Substitutions in a minibinder against a rosid glutathione transferase

The target is a glutathione transferase from rosids: MGHQYGKKGEELVFWNSQKQAVVSNWIDVEDHKFEPPALELISELLTKPRNGLAPDLAVVAKAEAQLAKVLDVYEARLAEFKYLAADNYTIADVLHLPNLQALMETPAKKLIESRARVSAWCSEILARPAWAKVVEMKLKAHA

The starting binder has 88 residues: NLRYIASQVMILVRKMKRGDDDLRDYVAFFALNFLEEYVDDDDDDDDDDELIEFAYKQVIESFKEVFGPDSNEVKIAEEMLEDFRKKR

Backbone model:
Amino acid sequence: MGHQYGKKGEELVFWNSQKQAVVSNWIDVEDHKFEPPALELISELLTKPRNGLAPDLAVVAKAEAQLAKVLDVYEARLAEFKYLAADNYTIADVLHLPNLQALMETPAKKLIESRARVSAWCSEILARPAWAKVVEMKLKAHA
Amino acid sequence: NLRYIASQVMILVRKMKRGDDDLRDYVAFFALNFLEEYVDDDDDDDDDDELIEFAYKQVIESFKEVFGPDSNEVKIAEEMLEDFRKKR
Repeated sequence: MGHQYGKKGEELVFWNSQKQAVVSNWIDVEDHKFEPPALELISELLTKPRNGLAPDLAVVAKAEAQLAKVLDVYEARLAEFKYLAADNYTIADVLHLPNLQALMETPAKKLIESRARVSAWCSEILARPAWAKVVEMKLKAHA
Repeated sequence: NLRYIASQVMILVRKMKRGDDDLRDYVAFFALNFLEEYVDDDDDDDDDDELIEFAYKQVIESFKEVFGPDSNEVKIAEEMLEDFRKKR
């Protein structure tokens, strides 16, 4: 019968410092590489049309090119690991959910859907019950 | 573990200041749901409870700045903090 806290806790401390560095790296990738072009596409392709404004197609084309480069990196990474930072789900995947939810409502979803591993990853994390609860809370707050 | 929660909440708080109202809501309710889910998955500890309460308060303060103090988002967050306090 193994020690639940003692042995697990010591192993988690050792593994956490190595995995925390990798997780931190992928958090930075989301924040500095993924999110800026994603936000621009969401603004042009979702927010502006909801407010009766037409997208700026030059801005869209530039942001799509930037996001495509990021998703190519993700596609290669997901060939090696089930999730971005590791073979287990981490905060590095989680931080993508708000922007992915919105992007999949726009024509820019083609950038995700054209990449098999990115597409599967996106679908899997968006389908998680914890995210469905968040979507419900948002709908309820604006009902 | 505790430092993990604080770090993750602070990342989410920074993200709430970006995007349009829809994206801010997704990030805001994600932060709240993350705290609630973590509380359910962790062993109770007085030190954990204090950090979790601090995290809720940081989220609520950010909600007041982003959505306004009278917003539904603030009300929901305050209700969740109060529910957490009752479970302790």

Every structure and binding outcome here is computed rather than measured.

Round 1. The starting binder, our first parent, receives E to L at position 36 and E to R at position 73. The pair is predicted to make it far less sticky toward the target. In the parent, E36 on helix 2 forms a salt bridge with target K133, while E73 on helix 4 only grazes target H142. The variant cannot be placed reliably on the target, so there are no new contacts to inspect, and neither substitution can be blamed alone.

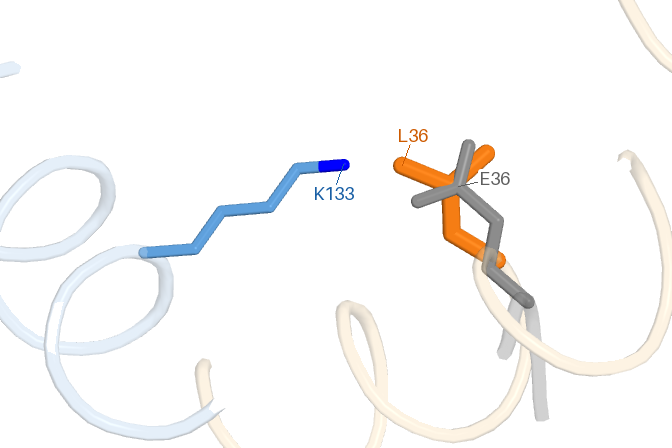
E to L at position 36 beside target K133, with the old side chain gray, the new one orange and the target residue blue. Each close-up shows one of several predicted models, with close polar atoms joined by dashes; the description keeps to bonds found in a majority of the models.

Round 2. D to N at position 20 comes with F to R at position 29, and the predicted consequence for complex formation is a large loss. The parent's loop residue D20 hydrogen-bonds to target T47, and its F29, on helix 2, rests against target M137, K138 and A141. No dependable arrangement emerges for the variant. A charged arginine may be a poor replacement for a ring lying on mostly nonpolar atoms, although the loop change could also contribute.

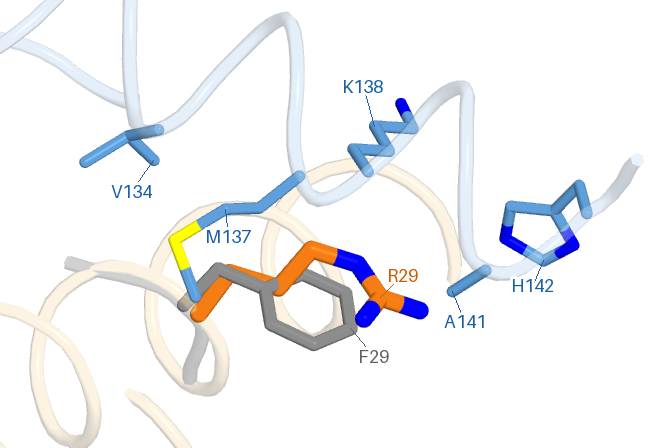
F to R at position 29, with target V134, M137, K138, A141 and H142.

Round 3. Substituting D to Y at position 25 and E to N at position 36 sharply reduces predicted affinity. In the parent, D25 on helix 2 lies against target K138 and hydrogen-bonds to target H142, while E36 pairs with target K133. Both substitutions remove negative charge near target lysines, and tyrosine adds bulk, but the variant's position is too uncertain to show what matters.

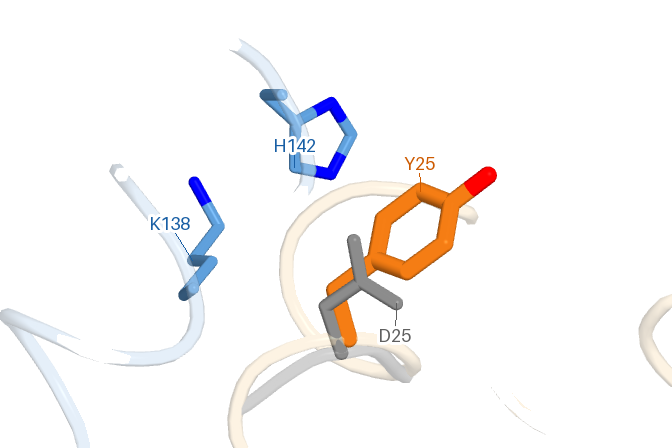
D to Y at position 25, near target K138 and H142.

Round 4. For Y to Q at position 26 with I to L at position 76, modelled binding is much lower. The parent's Y26, on helix 2, nestles among target P98, Q101, W131, V135 and K138, and its I76, on helix 4, touches target A141. The variant has no trustworthy placement. Losing the well-surrounded ring seems the likelier cause, though this pair cannot establish that.

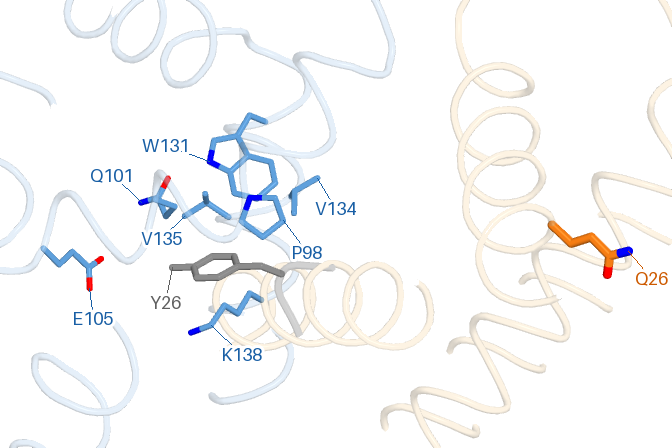
Y to Q at position 26, with the variant laid onto the parent's pose beside target P98, Q101, E105, W131, V134, V135 and K138.

Round 5. Together, I to L at position 11 and F to I at position 29 are predicted to destabilize the complex greatly. The parent's I11, on helix 1, meets target I27 and L95, and its F29 covers target M137, K138 and A141. Both replacements remain hydrophobic, yet no convincing complex results, which suggests that shape matters at one or both positions.

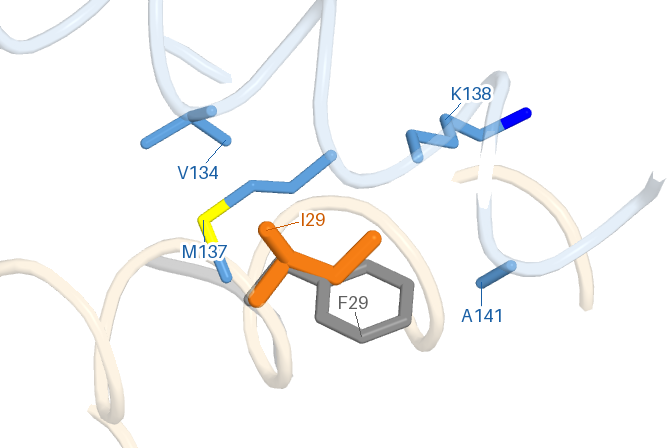
F to I at position 29, facing target V134, M137, K138 and A141.

Round 6. Y to Q at position 26, now alone, renders the binder far less sticky in the prediction. Again it has no reliable placement, so this substitution is enough to produce a loss like that of round 4. Glutamine probably cannot reproduce the broad, flat surface that tyrosine presents to target P98 and W131.

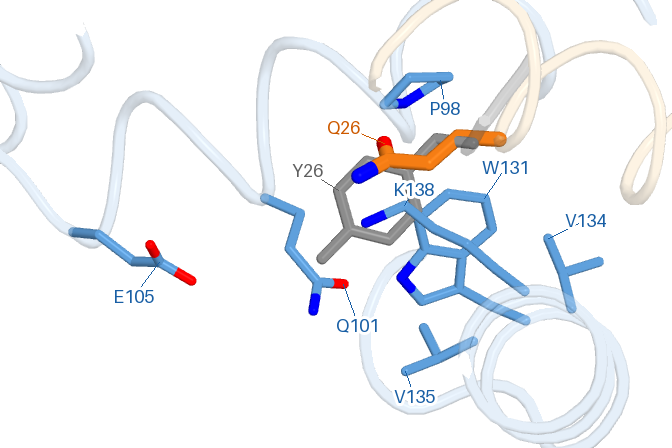
Y to Q at position 26, among target P98, Q101, E105, W131, V134, V135 and K138.

Round 7. Y to F at position 26 and E to H at position 36 bring a loss in predicted complex formation. Binder F26 keeps the tyrosine's packing partners, whereas H36 gives up the salt bridge to target K133 and finds no lasting replacement. A ring seems sufficient to preserve the packing, but the cost could come from the missing hydroxyl, the histidine or both.

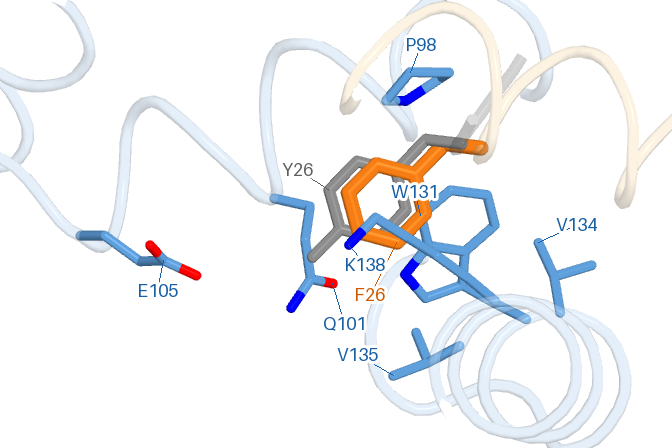
Y to F at position 26, with target neighbors including P98, W131 and K138.

Round 8. The D to S substitution at position 22 enhances predicted affinity. In the binder's loop, D22 forms salt bridges with target R50 and K138, while S22 instead lies against target L46 and hydrogen-bonds to T47 and R50. Binder D20 also gains packing with target I42 and S43, and binder L23 with target N99, although binder Y26 loses target V135. A small, neutral side chain may let the loop settle more comfortably. This variant becomes the parent.

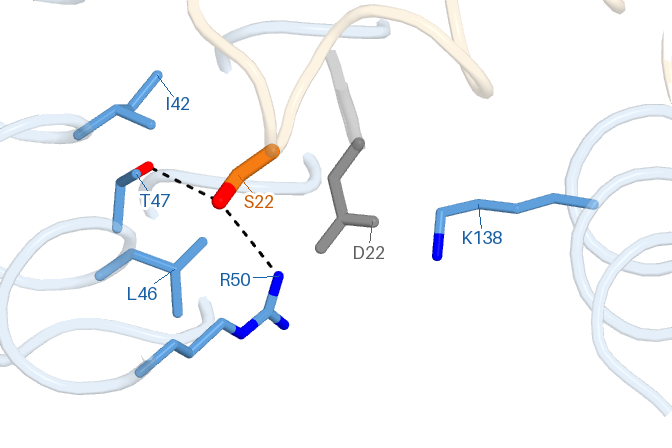
D to S at position 22, with target I42, L46, T47, R50 and K138.

Round 9. With R to K at position 18 and F to E at position 34, computed binding is lower. On binder helix 1, R18 bridges to target D31 and E35, but K18 reaches only D31. On helix 2, F34 sits against target I91 and V94, whereas E34 makes no persistent contact. The binder's loop also loses packing with target I42, S43 and L46. Putting a charge beside a nonpolar patch is a plausible cause, though it is not tested alone.

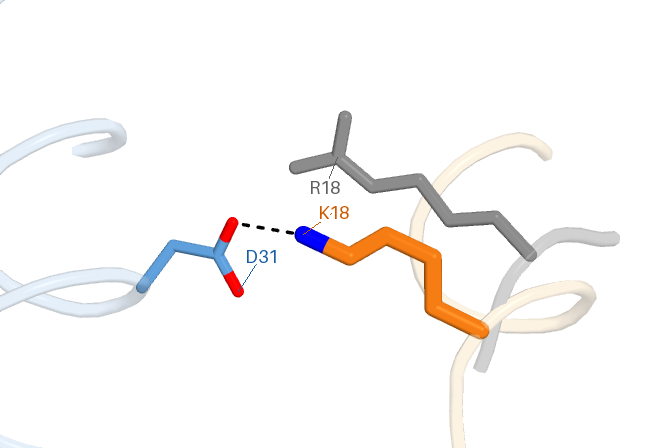
R to K at position 18 near target D31, with the old binder laid onto the new pose.

Round 10. R to H at position 18 and N to I at position 72 leave the predicted stability of the complex about the same. Binder H18 loses the bridges to target D31 and E35, and I72, on helix 4, still touches target A141 but cannot hydrogen-bond to its backbone. Binder I11 and L12 pick up target I91, while binder D20 trades packing with target I42 and S43 and its bond to T47 for contact with L39. Either the lost bonds matter little or the new packing offsets them. The parent is kept.

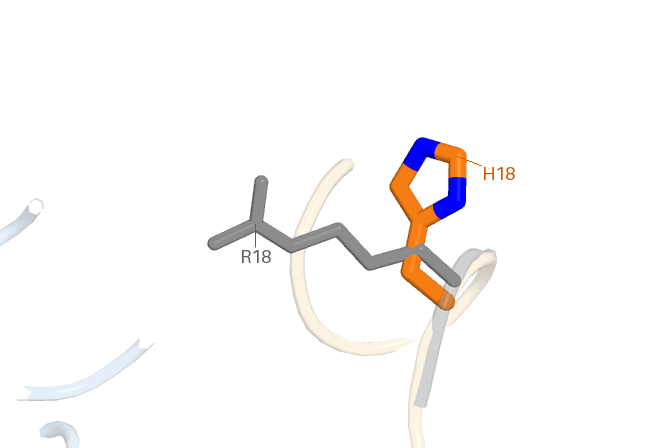
R to H at position 18, with the old binder laid onto the new pose and no target residue close enough to draw.

Round 11. K to L at position 15 is expected to make the binder far less sticky. The parent's K15 reaches from helix 1 into an acidic cluster, forming salt bridges with target E30, D31 and E35. With leucine, no credible bound position is found. Since this substitution stands alone, it is reasonable to infer that the cluster needs a positive partner here.

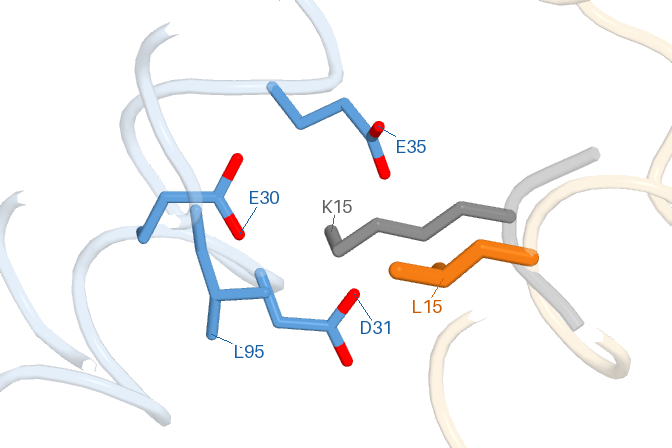
K to L at position 15, with the variant laid onto the parent's pose beside target E30, D31, E35 and L95.

Round 12. D to N at position 20 returns with F to M at position 29, giving a large loss in modelled complex formation. The parent's D20 contacts target I42, S43 and T47, and its F29 lies on target M137, K138 and A141. How the variant would sit is unresolved. Flexible methionine may be a poor stand-in for a rigid ring, but its effect cannot be separated from the asparagine's.

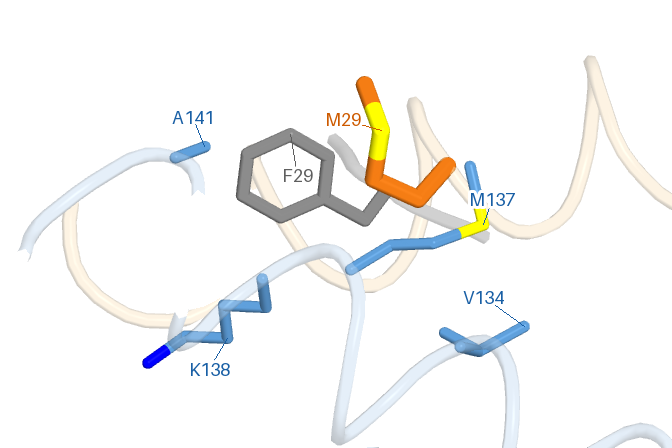
F to M at position 29, beside target V134, M137, K138 and A141.

Round 13. The single substitution F to N at position 29 greatly reduces predicted affinity. A small polar amide replaces the ring that covers target M137, K138 and A141, and the binder can no longer be positioned with confidence. Alongside the paired arginine, isoleucine and methionine results, this suggests that the patch prefers a large aromatic face.

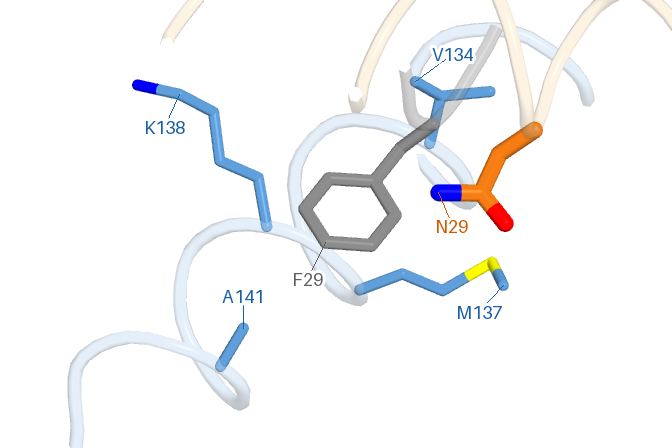
F to N at position 29, beside target V134, M137, K138 and A141.

Round 14. For V to F at position 27 and N to V at position 33, both on helix 2, predicted binding is much higher. Binder V27 touches target P98, and F27 reaches L95 as well. Binder N33 touches target V134, and V33 adds A130 and K133. Elsewhere, binder D25 gains a salt bridge to target K138 and binder Y26 meets target V134, while binder D20 loses its packing with target I42 and S43 and its bond to T47. Fuller nonpolar coverage probably explains the gain, with credit going to the pair. Both join S22 in the new parent.

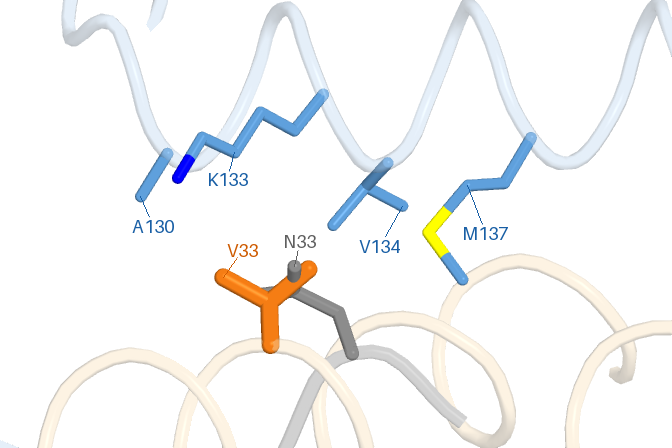
N to V at position 33, with target A130, K133, V134 and M137.

Round 15. I to L at position 11 with Y to D at position 26 destabilizes the modelled complex. Binder I11 rests on target L95, whereas L11 merely brushes target I27 and I91. Binder D26 retains target P98, W131 and K138 but loses V134. It also forms a salt bridge with K138, just as binder D25 loses its own. The bridge thus changes hands, and probably does little to repay the reduced packing.

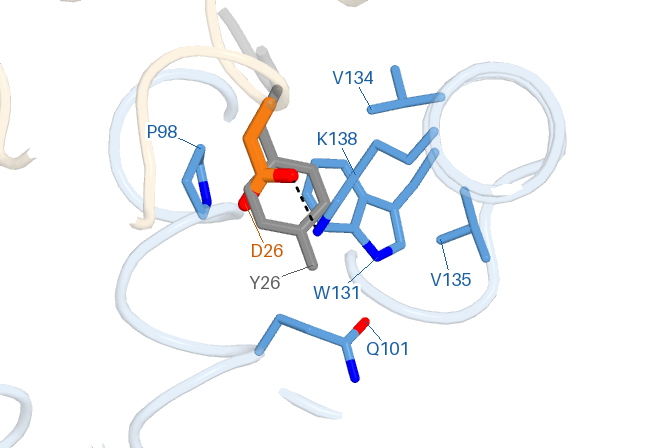
Y to D at position 26, among target P98, Q101, W131, V134, V135 and K138.

Round 16. E to I at position 37 is predicted to leave the binder about as sticky as before. Either side chain on helix 2 only skims target A130, so the added hydrophobic surface presumably has little to cover. Binder D25 loses its bridge to target K138 without evident cost. The parent stays.

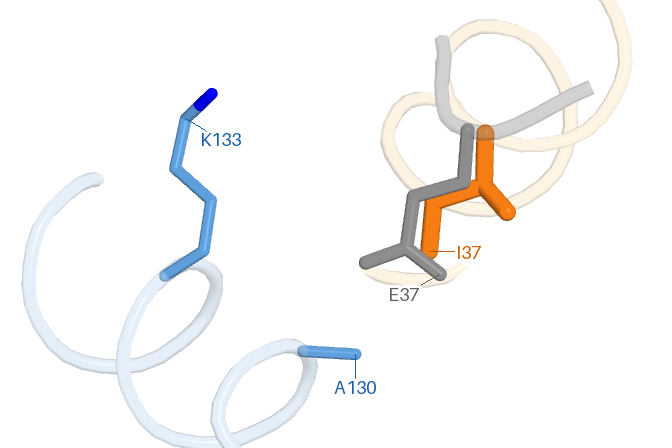
E to I at position 37, near target A130 and K133.

Round 17. E to Y at position 36 makes essentially no difference to predicted complex formation. Binder Y36 drops the salt bridge to target K133 and holds no regular contact, while binder D20 gains target L39. The bridge appears dispensable in this parent, which cautions against blaming its loss for rounds 1, 3 and 7. The substitution is not carried forward.

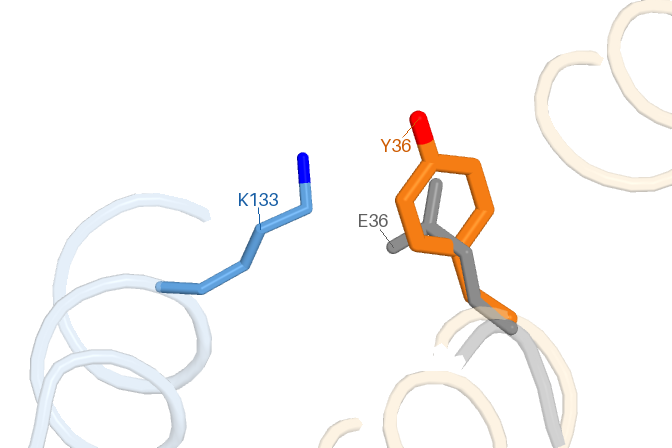
E to Y at position 36, beside target K133.

The best design is the one from round 14, carrying D to S at position 22, V to F at position 27 and N to V at position 33. Its interface is modelled with confidence, and its predicted binding is far better than the starting binder's.

Its sequence is: NLRYIASQVMILVRKMKRGDDSLRDYFAFFALVFLEEYVDDDDDDDDDDELIEFAYKQVIESFKEVFGPDSNEVKIAEEMLEDFRKKR

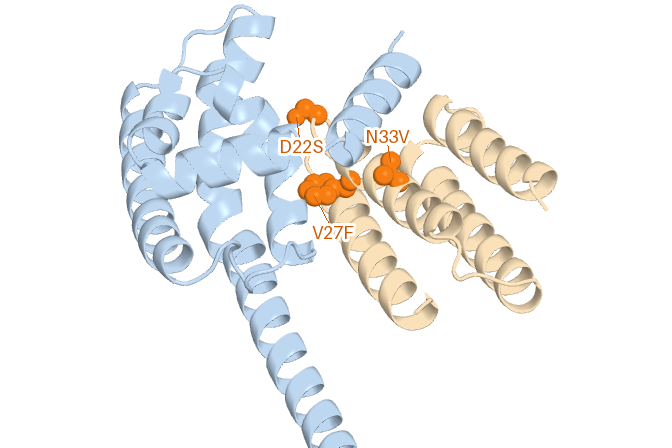
The whole final complex, with the target pale blue, the binder pale orange and the side chains that differ from the start as orange spheres.

Against this target, the predictions favor an aromatic, hydrophobic face on binder helix 2. Binder Y26 fits against target P98, W131, V134 and K138, and binder F29 against target V134, M137, K138 and A141. Single substitutions support the importance of both. Binder F27 and V33, favored as a pair, extend this face toward target L95 and A130. Binder F30 and F34 cover the area around target V94, although neither is tested alone.

Among polar residues, the predictions favor a positive side chain at binder position 15, facing target E30, D31 and E35, and serine over aspartate at loop position 22. The serine's particular contacts deserve less trust, because in the final model it instead makes a backbone hydrogen bond with target K138.

The changes to avoid are removing the rings at binder positions 26 and 29, neutralizing position 15 and, more tentatively, placing an acid at 34 or leucine at 11. The salt bridges from binder positions 18 and 36 can be lost in some variants with little predicted cost, and extra hydrophobicity at the marginal position 37 brings no computed benefit.